Fitting a nanobody to a MarR family regulator

A tyrosine sits at the end of a helix, between a proline and a glycine, in the protein we take as our target: a DNA-binding MarR family transcriptional regulator from Desulfobotulus.

Here is the target sequence: MPSYQNFIVFLLAKANQKAQGVLKRYLKPYGLTPVQGLVLEALYNEATLTAGEIGKRLLLDNATVSGVLERLSEAGWIHKTGDTEDRRVIRVSLTRMAMDHQKMLHGDREKVSQEILAPFSHEERIILKRLLRDLYLENDR

And here is our starting binder, a nanobody: QVQLQESGGGLVQAGGSLRLSCAVSGITISDYNMYWYRQAPGKQRELVAIINKDGDTKYADSAKGRFTISRDNTKNTVYLQMDNLKPEDTAVYYCNARQADANYWGQGTQVTVSS

In silico complex, binder last:
Amino acid sequence: MPSYQNFIVFLLAKANQKAQGVLKRYLKPYGLTPVQGLVLEALYNEATLTAGEIGKRLLLDNATVSGVLERLSEAGWIHKTGDTEDRRVIRVSLTRMAMDHQKMLHGDREKVSQEILAPFSHEERIILKRLLRDLYLENDR
Amino acid sequence: QVQLQESGGGLVQAGGSLRLSCAVSGITISDYNMYWYRQAPGKQRELVAIINKDGDTKYADSAKGRFTISRDNTKNTVYLQMDNLKPEDTAVYYCNARQADANYWGQGTQVTVSS
């Protein structure tokens, strides 16, 4: 194995590329991208959020959130509502179609996890998730 | 008024095939995601197949490899081709159209698979 293939940045990049590819395949029948799926997951967890709250929950910048919300609204997954007098506050809620797909999308998220993690034992999966969380957090607890 | 009319059900022997049709009026299906569901006696309704407005498909595990959903937007019709049928496929099959808050159901067509 070439030494650059043991480099942590290479390993993370290739692992992420594989994970994103699996998620994209599972989401394609819904017309959703991975980031769109992530926004829906946040809304399934909290019934209504502002665009700003979505960005904070998901560590996404305002331009990304705005573009994702526009496409989700156009595709019939969310309603953008809010103060008609103050465009700076946009509240986001799920459409009936989106709510009806919650169970299906949750099941697909589990299948995505199982496919990505298939090579690993139960104990290895726990350790991997912990190490990955520790890696991306700015302040280790 | 929006109507979804299923047809093509019936009695078939195990290993046989049926093609279900769902003729739609009152909406243009090109703007809708289309679904087939089924419900066996005493069981909850379950998803069988999805075809989104772009033509991408998804199948329940029980249907993969045996069933094919398709759409013909010019005829405003959705199809479910069912091959290698098994007795456990016996159910009422429903067509469903969804977009945003709109949710339209057909009346269903009975499929019965005998051994």
């Amino acid at each position: 194995m070439p030494s650059y293939q043991n480099f942590i940045v290479f390993l993370l990049a290739k692992a992420n590329q594989k994970a994103q590819g699996v998620l994209k395949r599972y989401l394609k029948p819904y017309g959703l991208t991975p980031v769109q799926g992530l926004v829906l997951e946040a809304l399934y967890n909290e019934a209504t959020l502002t665009a700003g709250e979505i960005g904070k929950r998901l560590l996404l910048d305002n331009a990304t959130v705005s573009g994702v919300l526009e496409r989700l609204s156009e595709a019939g997954w969310i309603h953008k509502t809010g103060d008609t007098e103050d465009r700076r506050v946009i509240r986001v809620s799920l459409t009936r179609m989106a709510m009806d797909h919650q169970k299906m999308l949750h099941g697909d998220r589990e299948k995505v996890s199982q496919e990505i993690l298939a090579p690993f034992s139960h104990e290895e999966r726990i350790i991997l998730k912990r190490l990955l969380r520790d890696l991306y957090l700015e302040n280790d607890r | 008024q929006v109507q979804l009319q299923e047809s093509g059900g019936g009695l078939v022997q195990a290993g046989g095939s049926l093609r279900l049709s769902c003729a739609v009026s009152g909406i243009t299906i090109s703007d809708y995601n289309m679904y087939w569901y089924r419900q066996a006696p005493g069981k909850q309704r379950e998803l069988v197949a999805i075809i989104n407005k772009d033509g991408d498909t998804k199948y329940a595990d029980s249907a993969k490899g045996r069933f094919t959903i398709s759409r013909d937007n010019t005829k405003n019709t959705v199809y479910l081709q069912m091959d290698n049928l098994k007795p456990e496929d016996t159910a009422v099959y429903y067509c469903n159209a969804r977009q945003a808050d709109a949710n339209y159901w057909g009346q269903g067509t009975q499929v019965t698979v005998s051994s």

None of these binders has been made or tested, so every structure and binding effect is a prediction. Numbering runs sequentially along each chain, without any antibody scheme. A script picks the swaps and applies them to the best design so far, which I call the parent sequence.

Our first trial is N33F, in the binder's CDR1, and the prediction is a large improvement on the start. With asparagine, the nanobody has no reliable placement on the target. With phenylalanine it settles, laying the new ring against the target's Y30 and G31. Glycine leaves its backbone exposed, so a flat ring plausibly helps seat this particular design. We carry F33 forward.

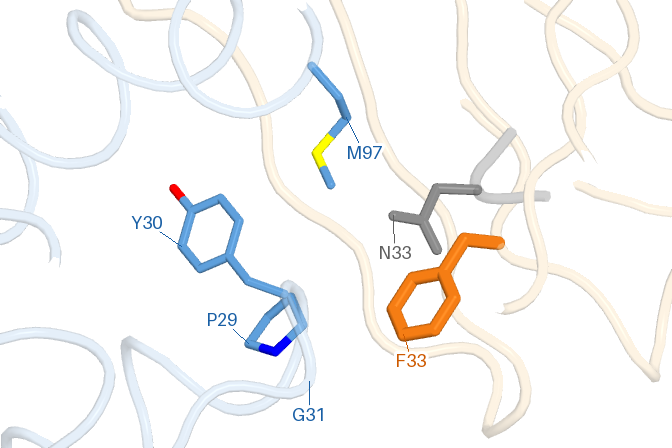
N33F near target residues P29, Y30, G31 and M97, with the old side chain gray, the new one orange and the target's residues blue. These views use one predicted model apiece and draw its polar contacts as dashes; the description keeps to bonds found in a majority of the models.

If we now introduce Y35R and T57G, predicted binding becomes far worse. In the parent sequence, Y35 rests against the target's H101, and T57, in CDR2, grazes the target's P29. The variant has no convincing placement. Trading a ring for a flexible, charged chain could be responsible, but so could loosening CDR2 with glycine. We keep neither.

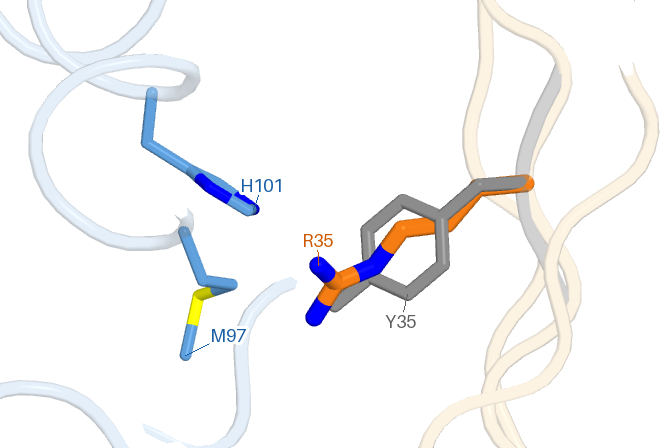
Y35R, laid onto the parent's pose, with target residues M97 and H101.

Y35F on its own probably impairs binding severely, according to the prediction. Only a hydroxyl is removed from the ring that meets the target's H101, yet the nanobody no longer docks reliably. That packing contact doesn't explain so large an effect. Y35 stays.

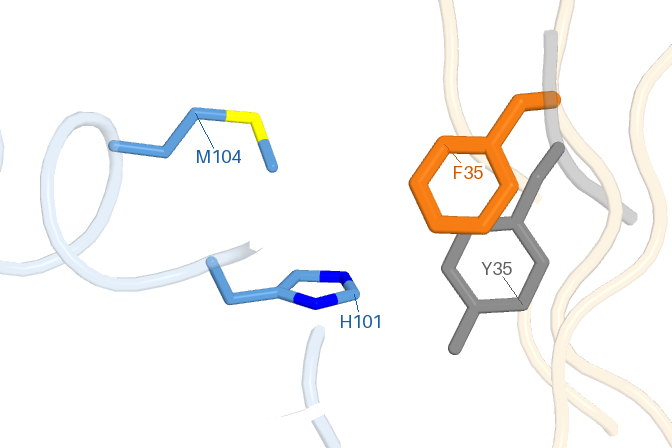
Y35F with target residues H101 and M104.

Next come Y35P, T57Y and D101E, a large predicted regression from the parent sequence. Before the swaps, Y35 leans on the target's H101, while T57 and D101 brush the target's P29 and E74 respectively. Afterward there is no dependable pose. Proline can disrupt a beta strand, which makes it a suspect, but this trial doesn't isolate it. All three are dropped.

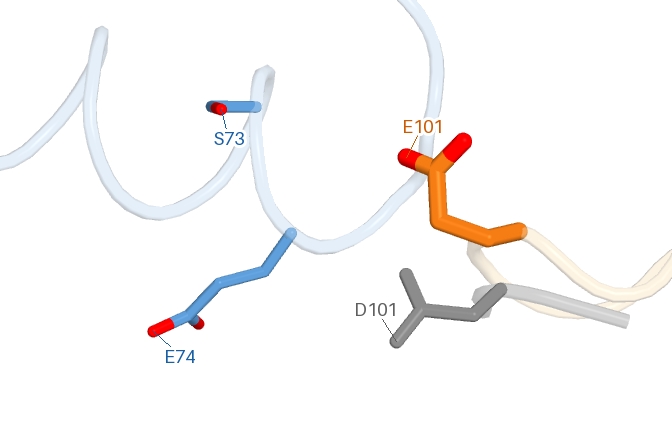
D101E, laid onto the parent's pose, with target residues S73 and E74.

If we introduce D31N, A100G and A102T, the computed verdict is improvement. Binder positions 31 and 102 make no lasting contact before or after. In CDR3, A100 just reaches the target's E74, whereas G100 also skims A75 and G76, and the binder's R98 gains a hydrogen bond to the backbone of target A75. Glycine may let the loop settle closer to this helix end, though the credit belongs to the group. All three join the parent sequence.

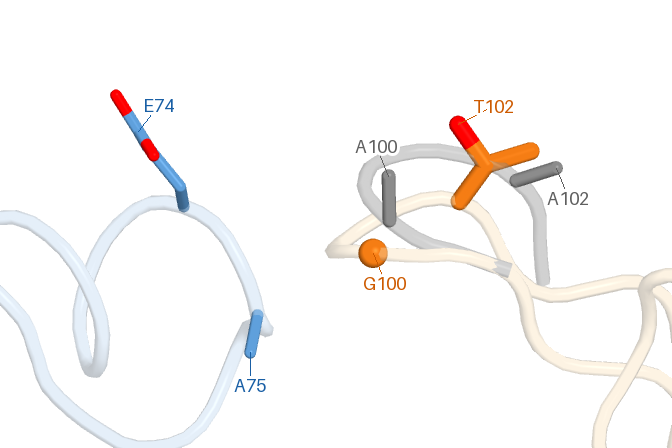
A100G and A102T with target residues E74 and A75.

D101T with N103E is predicted to improve binding. The binder's D101 lightly contacts the target's E74, A75 and G76, and T101 shifts that touch to S73, E74 and G76. E103 just reaches the target's M97, where N103 had no stable partner. Removing a negative charge beside target E74 is a reasonable explanation, although we can't separate the swaps. We keep both.

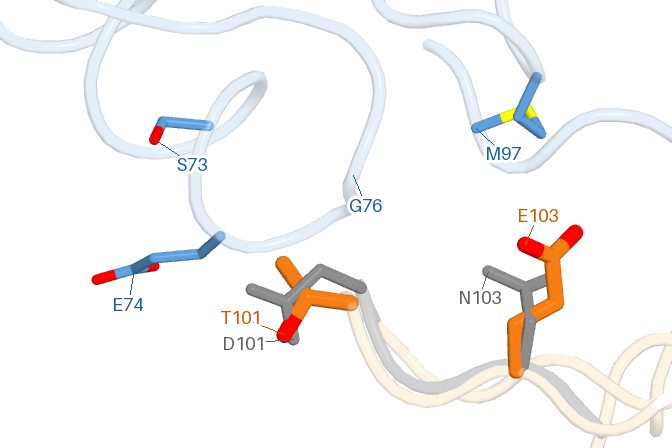
D101T and N103E with target residues S73, E74, G76 and M97.

Now take G100P alone: a regression in modelled binding. Proline still brushes the target's E74 and A75 but loses glycine's touch on G76, and the binder's R98 loses its hydrogen bond to the backbone of target A75. I infer that the rigid ring disturbs the loop shape that positions R98. We stay with glycine.

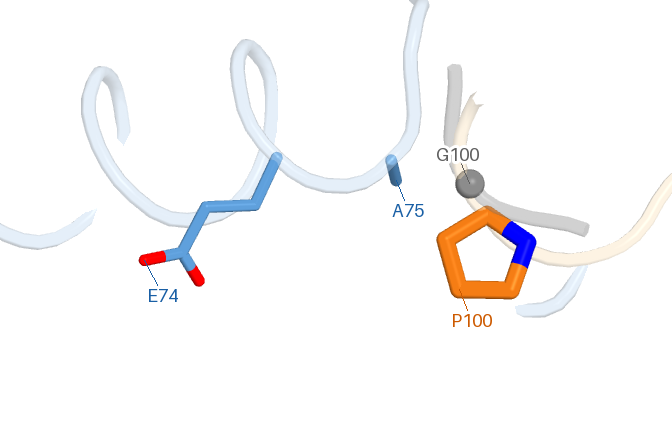
G100P with target residues E74 and A75.

If T57H, K58R and G100P go in together, we expect a large impairment. H57 grazes the target's P29 as threonine did, and P100 presses on the target's A75 in place of glycine's lighter, wider contact. The binder's K58 lies across target P29, Y30 and D108, forming a salt bridge with D108 and a hydrogen bond to the backbone of target Y26. Arginine keeps the bridge and lies against Y26, but loses the hydrogen bond and brings its charge near the target's K111. That may add to the cost of proline. The parent sequence stands.

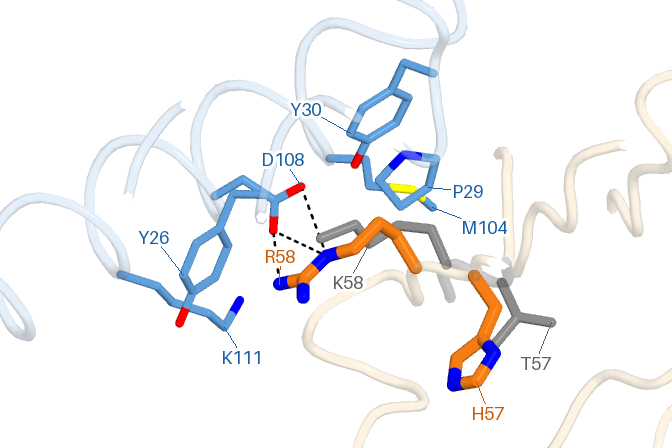
K58R and T57H with target residues Y26, P29, Y30, M104, D108 and K111.

N52T with G100I probably weakens binding a great deal, the computation tells us. The binder's N52 sits against target P29 and hydrogen bonds to the backbone of target K28. Threonine, with its shorter reach, keeps only the packing, and the binder's D56 stops resting on K28. Meanwhile I100 bears on the target's E74, giving up glycine's touch on A75 and G76. Either swap could be costly, and we take neither.

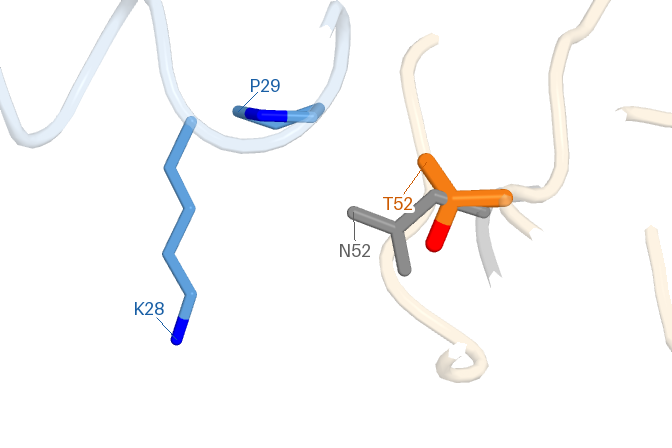
N52T with target residues K28 and P29.

For Y35L with D56Y, the prediction is essentially no change from the parent sequence. Leucine has only a faint contact with the target's H101. Y56 still covers the target's K28 and P29, but without aspartate's salt bridge to K28. Elsewhere, the binder's K58 gains contact with target M104, and its Y37 loses a hydrogen bond to target D100. Gains and losses may cancel. So tyrosine 35 is replaceable in this pairing, but we keep the parent sequence.

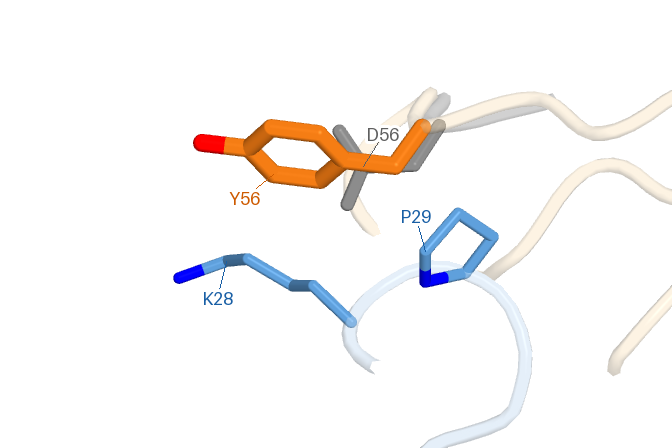
D56Y with target residues K28 and P29.

If we make G100V and E103V, predicted binding falls sharply. V100 skims the target's E74, A75 and G76 just as glycine does, and V103 gives up glutamate's slight contact with target M97. These small differences don't account for the result. A branched side chain might strain CDR3, but that is conjecture. Both swaps are set aside.

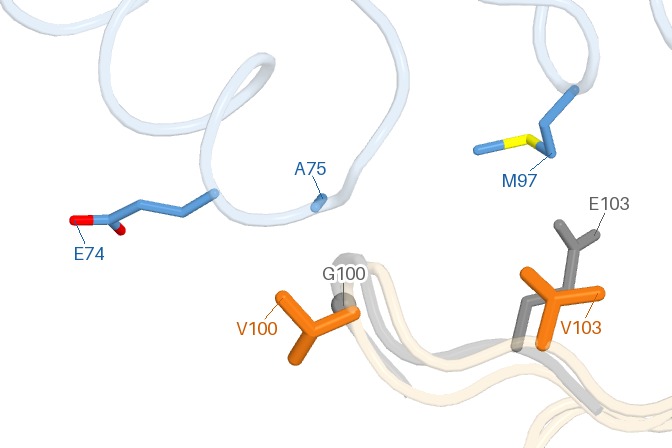
G100V and E103V with target residues E74, A75 and M97.

Then we have I50F, K58F and G100I, a large computed regression. The binder's I50 nestles against target Y30 and M104, and F50 spreads onto P29 and H101 as well. F58 also meets target Y30 and M104, but cannot make lysine's salt bridge or hydrogen bond. I100 keeps glycine's light contacts.

The whole nanobody shifts. Its Y35 and N52 gain hydrogen bonds, to target H101 and the backbone of target P29, and its R98 meets target D100. However, its F33 leaves target G31 and its Y37 lets go of target D100. Apparently the new contacts don't repay the lost ones, and nothing is carried forward.

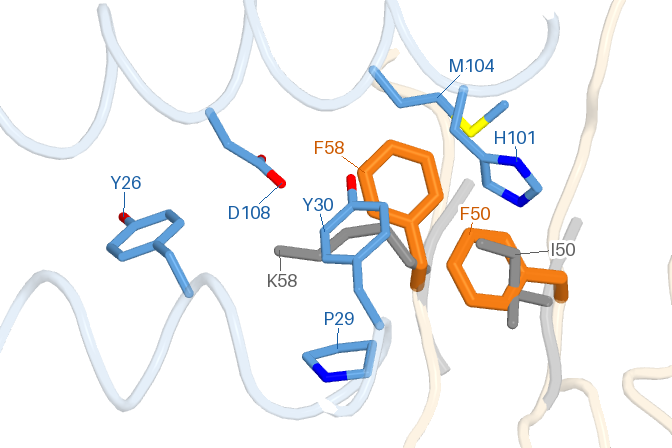
K58F and I50F with target residues Y26, P29, Y30, H101, M104 and D108.

T102I is predicted to make no real difference to binding. Neither side chain holds a contact with the target, which likely explains the indifference. We leave T102 in place.

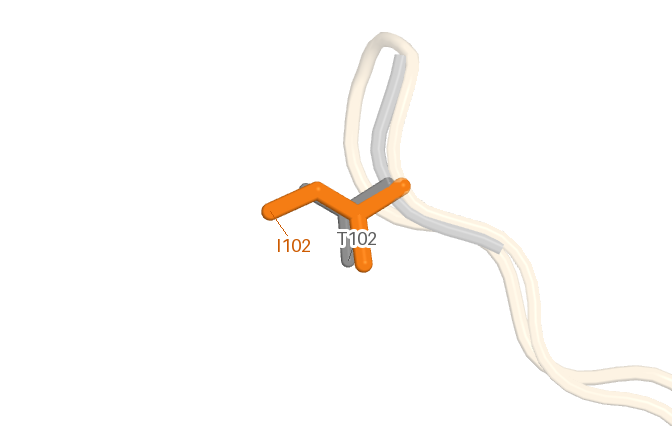
T102I, with no target residue near enough to be drawn.

If I50T, N52I and G100A are introduced, the modelled verdict is severe impairment. In the parent sequence, I50 lies on target Y30 and M104, N52 bonds to the backbone of target K28, and G100 skims target E74 through G76. The variant cannot be placed with confidence. Making a hydrophobic contact polar and a polar contact hydrophobic could each hurt, as could the added methyl at position 100. We discard all three.

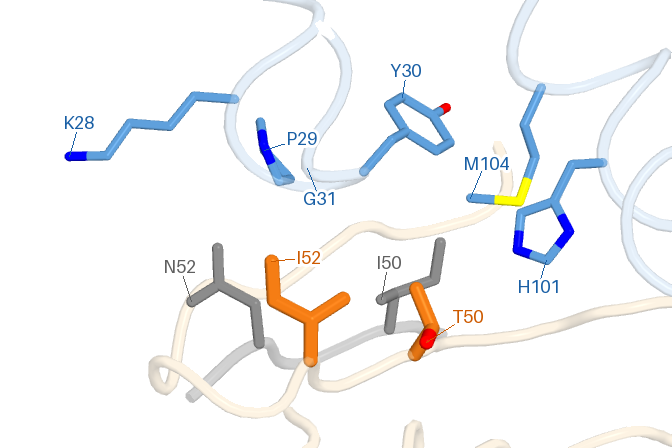
N52I and I50T with target residues K28, P29, Y30, G31, H101 and M104.

F33N with Y59L probably leaves binding about where it is, by the prediction. N33 gives up the ring's contact with target Y30 and G31, while L59 grazes target M104 as tyrosine did. The binder's N52 gains a hydrogen bond to the backbone of target P29, but its Y35 no longer packs against target H101, and its Y37 loses the bond to target D100. Notice that we have undone our first swap at no evident cost. Perhaps the intervening swaps or L59 compensate; the contacts don't settle it. The parent sequence is unchanged.

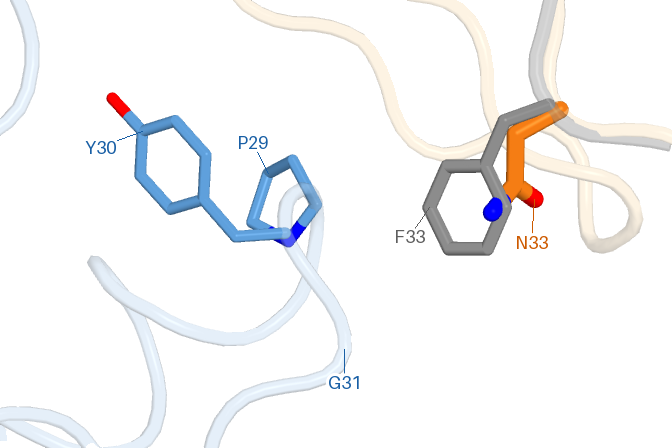
F33N with target residues P29, Y30 and G31.

Our best design is therefore the one from the sixth trial. It carries D31N, N33F, A100G, D101T, A102T and N103E, has a confidently modelled interface, and is predicted to bind far better than the start.

Here is its sequence: QVQLQESGGGLVQAGGSLRLSCAVSGITISNYFMYWYRQAPGKQRELVAIINKDGDTKYADSAKGRFTISRDNTKNTVYLQMDNLKPEDTAVYYCNARQGTTEYWGQGTQVTVSS

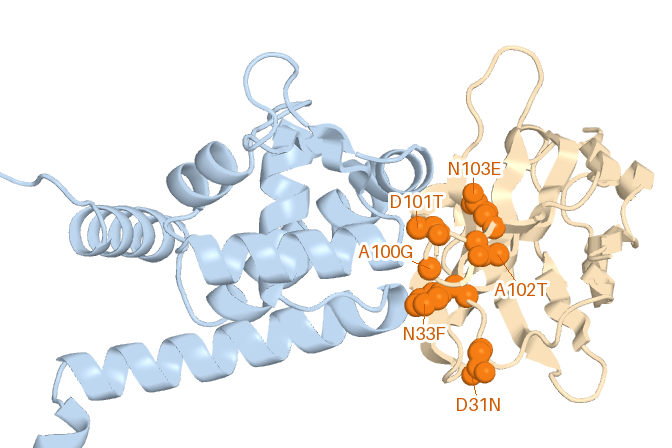
The whole final complex, with the target pale blue, the binder pale orange and the side chains that differ from the start as orange spheres.

So what does this target want? Around its P29 and Y30, the predictions favor a CDR2 that combines packing with hydrogen bonds to the target's backbone: hydrophobic I50, the amide of N52, and K58, which also pairs with target D108. Every variant that changes these does far worse, though always with other swaps present. A ring at binder position 33 helps greatly at the start, but appears dispensable in a later setting.

Along the target helix bearing H101 and M104, the predictions favor tyrosine at binder position 35, where phenylalanine does badly and leucine is tolerated alongside D56Y. The binder's L47 adds hydrophobic packing, its Y37 and R45 make polar contacts with target D100, and its D61 pairs with target K111, although no trial varies those four.

In CDR3, the predictions favor glycine at 100, with R98 reaching the backbone of target A75, and neutral T101 together with E103. Position 102 accepts threonine or isoleucine. They argue against proline at binder position 100, probably against bulk there too, and against giving up the hydrogen bonds of N52 and K58 for more hydrophobic surface.